# Substitutions in a minibinder against a bacterial polymer-forming cytoskeletal protein

The site on this bacterial polymer-forming cytoskeletal protein poses a mixed chemical problem. Its strands offer backbone groups that need hydrogen-bond partners, while its hydrophobic side chains lie among acidic and basic ones. A binder has to cover the nonpolar surface without stranding the neighbouring charges.

Target sequence: MLKLGADMTEWEKRTIDTEFTTIIGKGDRFYGDIRGKGNLKVEGVVIGDIDIKGIVFIDINAVVEGDIKAKDITIAGQVKGNVNIKRRAEVFGSARLYGEIYSKFLFIDEGVKGKFNVDAGKKQTHTFAERRRAYIPDKNKR

Starting binder, 80 residues: SLSVQVEIDEETDEILITIPKGSEIYPEEIDPNLSYDEIEELALKKLEEIRKKLKVSEPIIIYYKNKKGRAYLYIIVLLV

Predicted structure:
């Protein structure tokens, strides 16, 4: 992990002070659901749902396809799915979001693209049946 | 419950917030150098003042910093 102290952004500085219990590393592809009480950093690809009690950090080149539940989230990469956050959702300009965000506080940096819905911290029931494309290796196998 | 749609125009860097009937939006340009903790505290102070005058739902609080470095705070509430 290379750090450039003088060049670090505010969010990079916060991430360095965060103790992550789980890291999905760069180049890794994870298929399935992730649950935990600690903090999660995603640098690779996750296809499935994330239910983390602490902080989730989605790195700039990371891809998550599925729903995310956390206390706090920082998104610098790509998320396709719904994001349900108890406290603070932070979206960097590099982020690409396709879905809904549920958070009391939403911080949007310059360069963020897209259209999304924001809800006042109300939990949304989700179903896995609505995400079938994430698990199909060929679109119309016959 | 309160839900809003947020869209950011890629060409103009303008934020468009679509609010439902019965809701109110309170925009304010703020100091772009405030920390996120300071922004949250400012937002809660402003919400407290709103609640002295109106009965409102739990809020949605949106911070947006545009490409020109100007920062805006939006407090959205549903009137009850």
């Amino acid at each position: 992990m290379l750090k450039l102290g003088a060049d670090m952004t505010e969010w990079e500085k916060r991430t360095i002070d965060t103790e992550f219990t789980t890291i999905i590393g760069k180049g890794d592809r994870f298929y399935g659901d992730i649950r935990g009480k600690g903090n999660l950093k995603v640098e690779g690809v996750v296809i499935g749902d994330i239910d983390i009690k602490g902080i989730v950090f989605i790195d700039i080149n990371a891809v998550v396809e599925g729903d995310i539940k956390a206390k706090d989230i920082t998104i610098a990469g790509q998320v396709k799915g719904n994001v349900n956050i108890k406290r603070r959702a932070e979206v960097f300009g590099s982020a690409r979001l396709y879905g809904e965000i549920y958070s009391k506080f939403l911080f949007i940096d310059e360069g963020v693209k897209g259209k999304f819905n924001v809800d006042a911290g109300k939990k949304q029931t989700h179903t896995f049946a609505e995400r079938r494309r994430a698990y199909i290796p060929d679109k119309n196998k016959r | 419950s309160l839900s809003v749609q947020v869209e950011i125009d890629e060409e103009t860097d303008e934020i468009l917030i679509t609010i439902p009937k019965g809701s109110e939006i309170y925009p304010e340009e703020i100091d772009p150098n405030l920390s996120y903790d300071e922004i949250e505290e400012l937002a809660l102070k402003k919400l407290e003042e709103i609640r002295k005058k109106l009965k409102v739902s739990e809020p949605i609080i949106i911070y947006y910093k545009n490409k020109k470095g100007r920062a805006y705070l939006y407090i959205i509430v549903l009137l009850v």

All structures and binding changes described here were computed, not measured. In the starting model, binder strand 1 paired with the target between G114 and V118, strand 4 paired between K104 and E110, and helix 1 lay against target R88, E90, F105 and F107. Every substitution was made in the binder, on the running best.

## Variant 1: S1G and Y63H

Under S1G and Y63H, the predicted affinity did not move appreciably, and neither was kept. Binder S1, at the chain's tip, had only grazed target D119 and K122, and glycine made no lasting contact. In strand 4, H63 preserved the tyrosine's backbone hydrogen bonds to target L106 and I108 and its packing on F107. A smaller aromatic ring apparently sufficed.

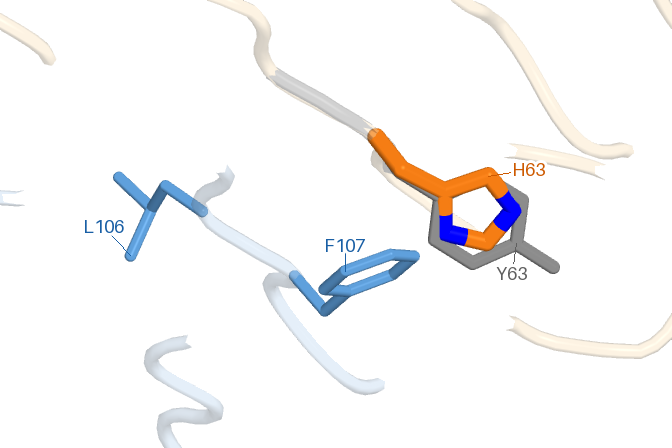
Y63H beside target L106 and F107, with the old side chain in gray, the new one in orange and target residues in blue. In every panel, a dashed line is a polar contact in that particular model; the description keeps to bonds found in a majority of the models.

## Variant 2: E58Q

The binder bearing E58Q was predicted to stick about as well as the running best, which stayed in place. This strand 4 glutamate had brushed target K104 and A120, and glutamine brushed only A120. With no salt bridge to lose, the charge probably mattered little.

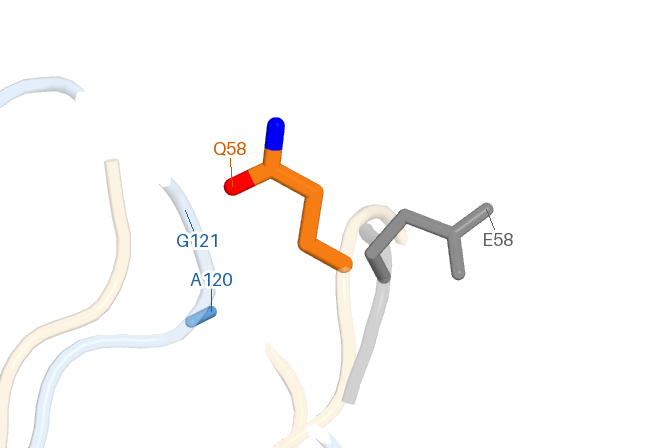
E58Q with target A120 and G121.

## Variant 3: S3R and Y64F

With S3R and Y64F, computed binding stayed put, and the pair was set aside. In strand 1, binder S3 had hydrogen-bonded to the backbone of target V118. Arginine instead packed on target D119 and formed salt bridges with it and E100, perhaps gaining little because exposed charges are already well solvated. In strand 4, F64 packed on target I108 as tyrosine had, suggesting that the hydroxyl was dispensable.

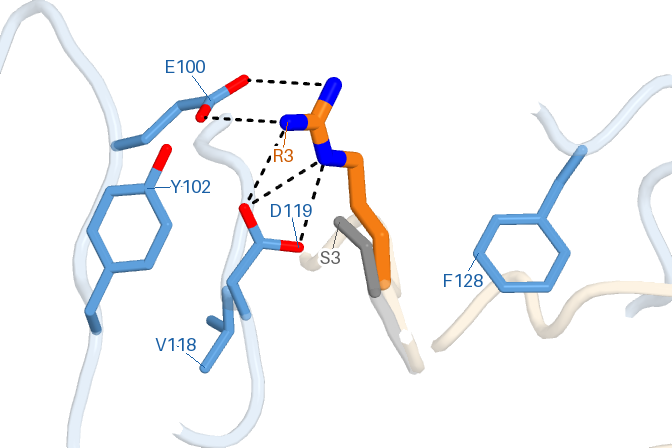
S3R with target E100, Y102, V118, D119 and F128.

## Variant 4: V4S and A43R

For V4S with A43R, predicted binding was far lower, and both were discarded. Binder V4, in strand 1, had packed on target V118 and paired with its backbone, while binder A43, in helix 1, had lain just within reach of target F105. The variant could not be placed reliably, so its contacts are unknown. Serine favors strands less than valine does, and arginine would bring bulk and charge toward a phenyl ring, so either could have been responsible.

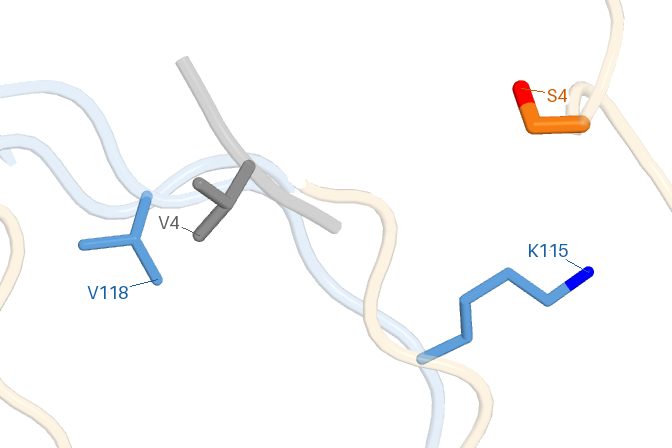
V4S laid onto the earlier design's pose, with target K115 and V118.

## Variant 5: S3T and P59E

Under S3T and P59E, the modelled affinity moved upward, and this variant became the running best. Binder T3 hydrogen-bonded to target D119, replacing the serine's bond to the V118 backbone. In strand 4, P59 had hardly reached target K104 and A120, whereas E59 formed a salt bridge with K104. Both replacements also suit a strand better than the residues they displaced, but their contributions could not be separated.

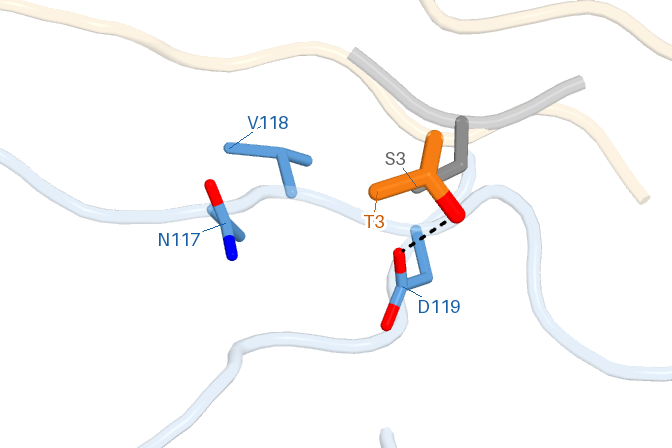
S3T with target N117, V118 and D119.

## Variant 6: E58K and I60F

The binder bearing E58K and I60F was expected to stick less well than the running best and was dropped. In strand 4, E58 had by now been packing on target A120, while lysine merely skimmed G121. Binder I60 had packed on target V118, D119 and A120, and phenylalanine exchanged D119 for K104. Binder L2 gained packing on target A120. The ring may have fitted less neatly than isoleucine, or the added positive charge may have been unwelcome near the target's lysines.

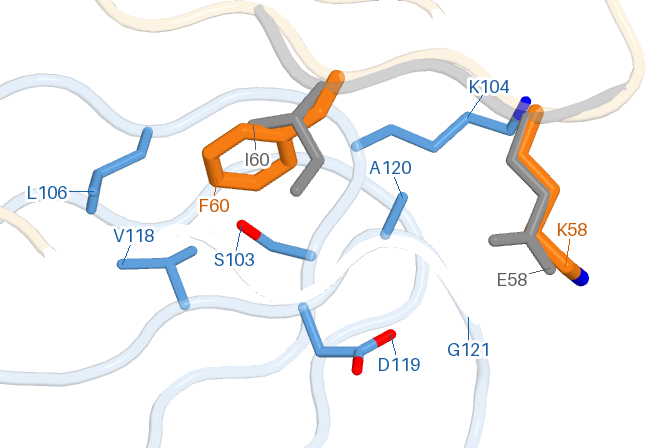
I60F and E58K with target K104, L106, V118, D119, A120 and G121.

## Variant 7: Q5E

With Q5E, predicted binding held level, and glutamine was retained. In strand 1, binder Q5 had packed on target K115. Glutamate kept that packing and added a salt bridge to the same lysine. The attraction may have been offset by the cost of taking both charges partly out of water.

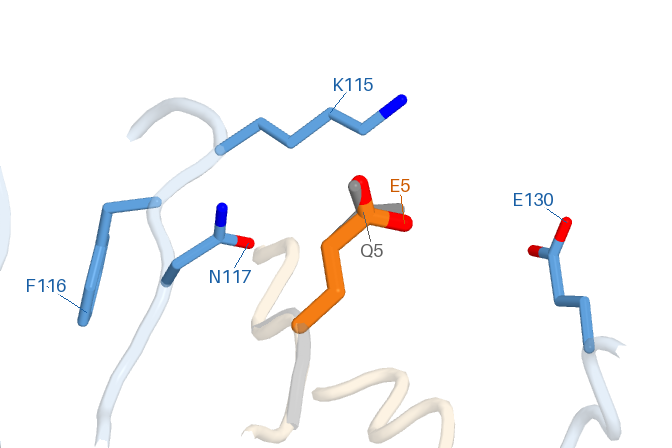
Q5E with target K115, F116, N117 and E130.

## Variant 8: Y36K

For Y36K, computed binding was steady, and the running best stood. In helix 1, binder Y36 had hydrogen-bonded to target E90 and packed on E90 and F107. Lysine formed a salt bridge with E90 and still packed on F107, while binder A43 gained packing on target F105. A long nonpolar stem with a polar tip seemed able to cover both of the tyrosine's roles in this pose.

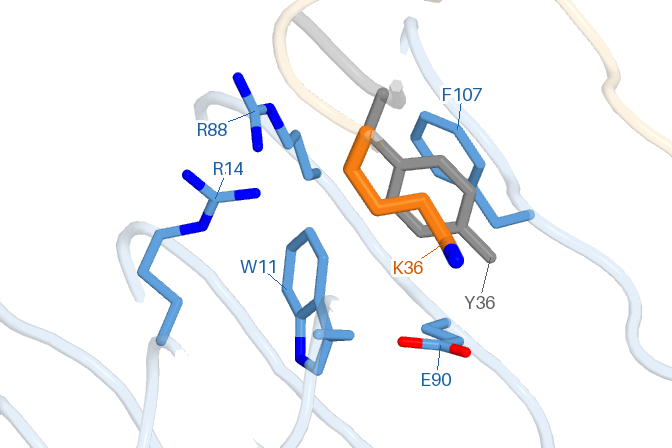
Y36K with target W11, R14, R88, E90 and F107.

## Variant 9: I39S and K65Y

Under I39S and K65Y, the predicted affinity rose, and both were carried forward. In helix 1, S39 still touched target F107, as isoleucine had. In strand 4, Y65 kept the lysine's backbone hydrogen bonds to target I108 and E110 and added packing on F107. The smaller serine may have made room for the new ring, though neither substitution was tested alone.

The pose also shifted. Binder I62 gained packing on target V118, and binder Y63 on target F105. Target K104 lost both its salt bridge with binder E59 and its backbone bond with binder I61.

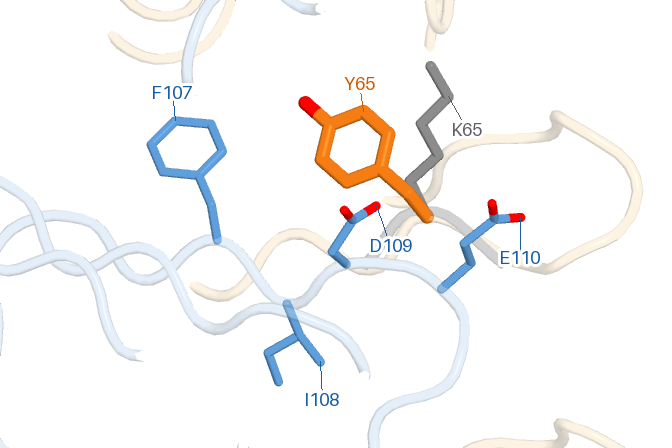
K65Y with target F107, I108, D109 and E110.

## Variant 10: L2H

The binder bearing L2H was predicted to stick far worse than the running best, so leucine stayed. In the loop before strand 1, binder L2 had packed on target A120 and bonded to its backbone. Histidine did neither and only grazed target D119. The pose moved, restoring both K104 contacts and giving binder Q5 a hydrogen bond to target N117, but binder V4 and I62 no longer packed on target V118. Leucine may have helped hold this end of the pairing in place.

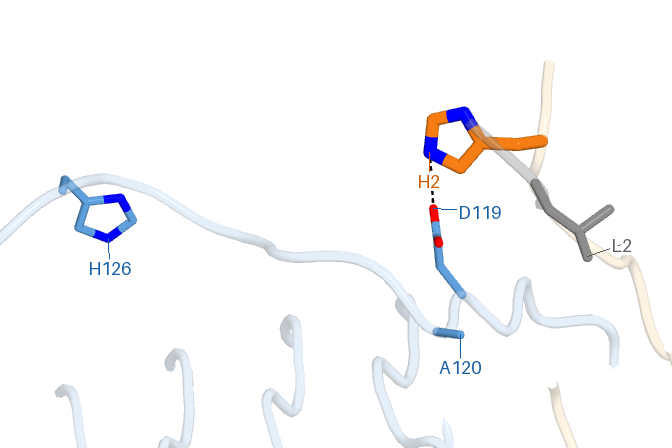
L2H with target D119, A120 and H126.

## Variant 11: K68N

With K68N, modelled binding went down sharply, and the substitution was rejected. Neither residue at this loop position made a persistent target contact, so local interface chemistry did not explain the result. The pose shifted and binder I62 lost its packing on target V118. Meanwhile, binder T3 gained packing on target D119, and binder I61 and K67 gained backbone hydrogen bonds to target K104 and E110, respectively.

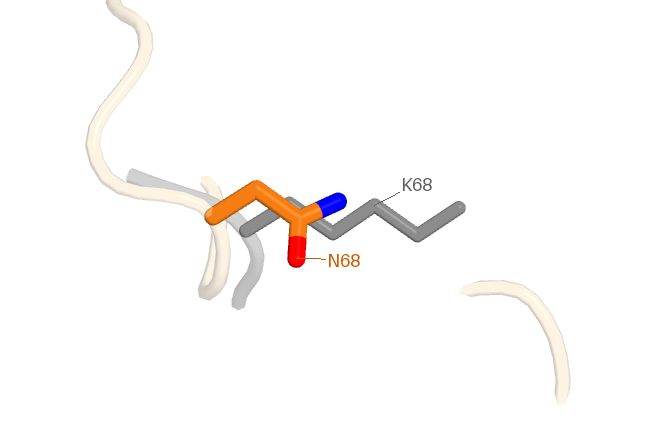
K68N, with no target residue close enough to be drawn.

## Variant 12: D37E and Y64I

For D37E with Y64I, predicted binding was much lower, and neither was kept. Binder D37, in helix 1, had formed a salt bridge with target R88, and binder Y64, in strand 4, had packed on target I108. No dependable pose emerged for the variant. Glutamate's extra length might have misplaced the charge, or position 64 might need the ring that phenylalanine had preserved in variant 3.

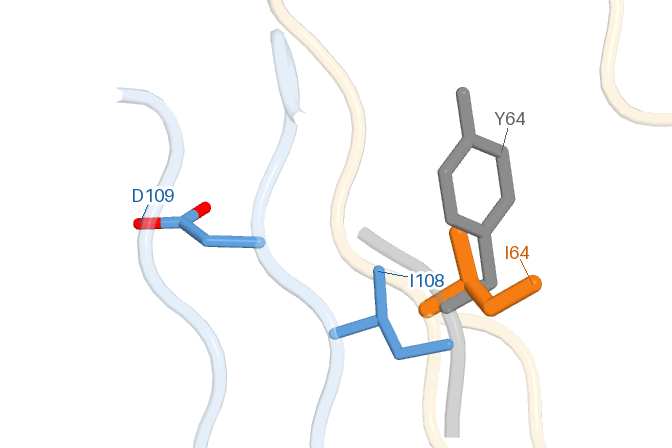
Y64I with target I108 and D109.

## Variant 13: Q5E

Under Q5E, made this time on the running best from variant 9, the computed affinity fell steeply, and glutamine stayed. Binder E5 again kept the packing on target K115 and added a salt bridge. Elsewhere, binder I62 lost target V118 and binder Y63 lost target F105, while the bond between binder I61 and target K104 returned. The local contacts matched those of the neutral variant 7, so the difference probably lay in the surrounding design.

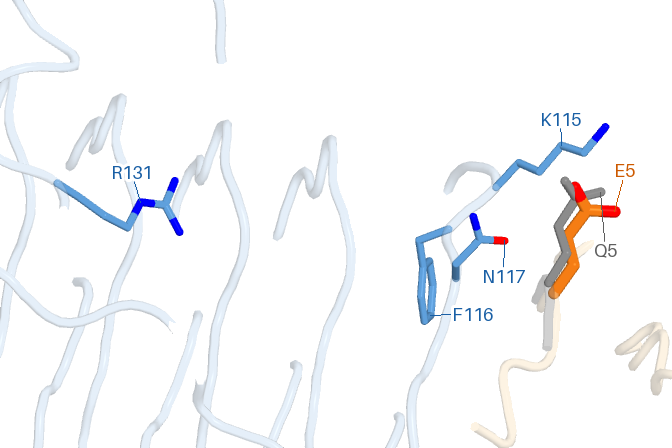
Q5E with target K115, F116, N117 and R131.

## Variant 14: N66R and Y74W

The binder bearing N66R and Y74W was expected to stick far less well than the running best and was discarded. In strand 4, arginine turned a faint contact with target E110 into a salt bridge. In strand 5, tryptophan packed on target A134 and bonded to the Y135 backbone, where tyrosine had made no stable contact.

Binder T3, Q5 and E7 also gained contacts with target D119, F128 and R131, respectively. However, binder V4 and I62 lost packing on target V118, and binder E40 on target F107. The new contacts, many near the target's C terminus, apparently did not compensate for these central ones.

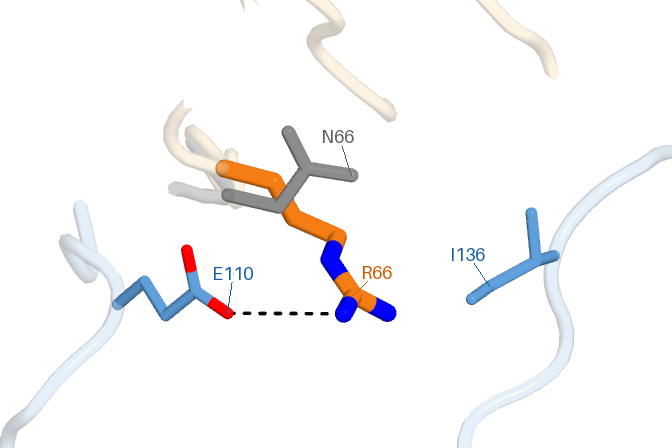
N66R with target E110 and I136.

## Variant 15: P27K

With P27K, predicted binding went up, and the variant became the running best. Neither proline nor lysine at this strand 3 position held a contact with the target, and the only interface change was that binder V4 stopped packing on target V118. The contacts therefore did not explain the gain. Removing a proline may have helped the binder's own strand structure.

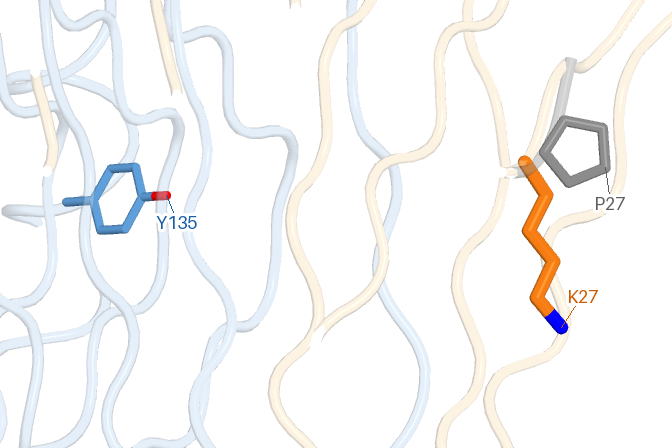
P27K with target Y135.

## Variant 16: Y36P and R70K

For Y36P with R70K, modelled binding was far lower, and both were dropped. By this stage, binder Y36 packed on target E10, W11, R14, R88, E90 and F107, and hydrogen-bonded to E90 and the W11 backbone. Proline kept only the packing on R88 and F107. Position 70, in strand 5, stayed clear of the target with either side chain.

Binder I62 and Y63 lost packing on target V118 and F105, respectively, although binder V4 regained target V118 and binder I61 its bond to target K104. Proline lacks the reach and polar tip shared by tyrosine and the earlier lysine, making it the likelier cause, but R70K could not be excluded.

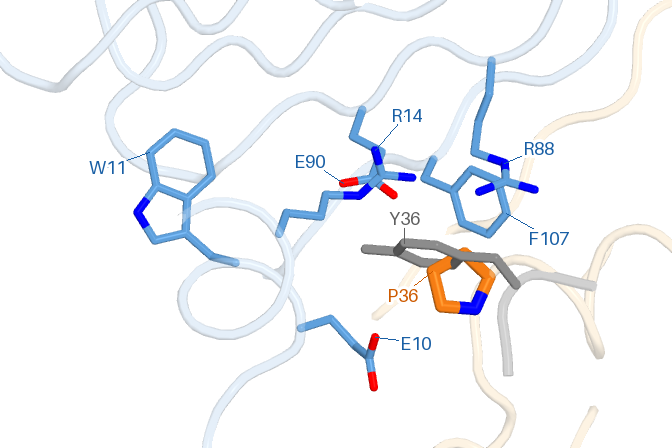
Y36P with target E10, W11, R14, R88, E90 and F107.

## The overall best

Variant 15 was the best design, carrying S3T, P27K, I39S, P59E and K65Y. Its interface was modelled with confidence, and its predicted binding was far better than that of the starting binder.

Final binder: SLTVQVEIDEETDEILITIPKGSEIYKEEIDPNLSYDESEELALKKLEEIRKKLKVSEEIIIYYYNKKGRAYLYIIVLLV

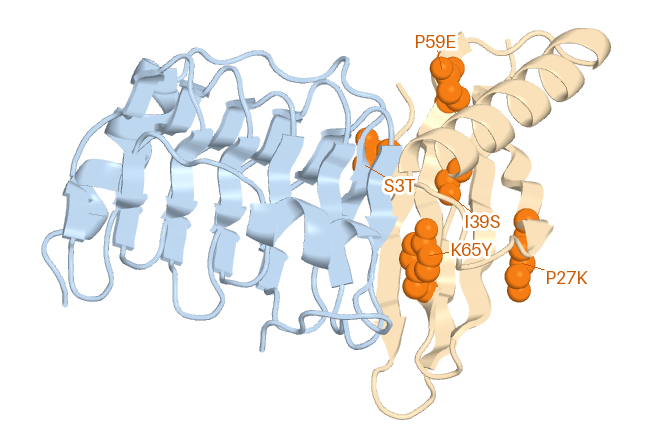
The whole final complex, with the target in pale blue, the binder in pale orange and the side chains that differ from the start as orange spheres.

## What this target wants from a binder

The predictions favored backbone pairing along two edges: binder L2, V4, V6 and I8 with target A120, V118, F116 and G114, and binder I61, Y63 and Y65 with target L106, I108 and E110. They favored leucine over histidine at binder position 2, branched aliphatic side chains at 4, 60 and 62, and aromatic rings at 63 and 64. Packing of binder I62 on target V118 disappeared in every large predicted loss after variant 9 that gave a usable pose.

Around target F107, the predictions favored binder Y65 together with a small S39, and a long, polar-tipped residue at 36 that could also reach target E90. Acidic binder D37 and E40 met target R88. Binder T3 and E59 were favored as a pair, as was lysine alone at the noncontacting position 27.

The predictions argued against proline at binder position 36, at least alongside R70K, and against assuming that a residue away from the interface, such as binder K68, is free to change. Extra salt bridges were no dependable route to better predicted binding, and a substitution tolerated in one design could be costly in the next.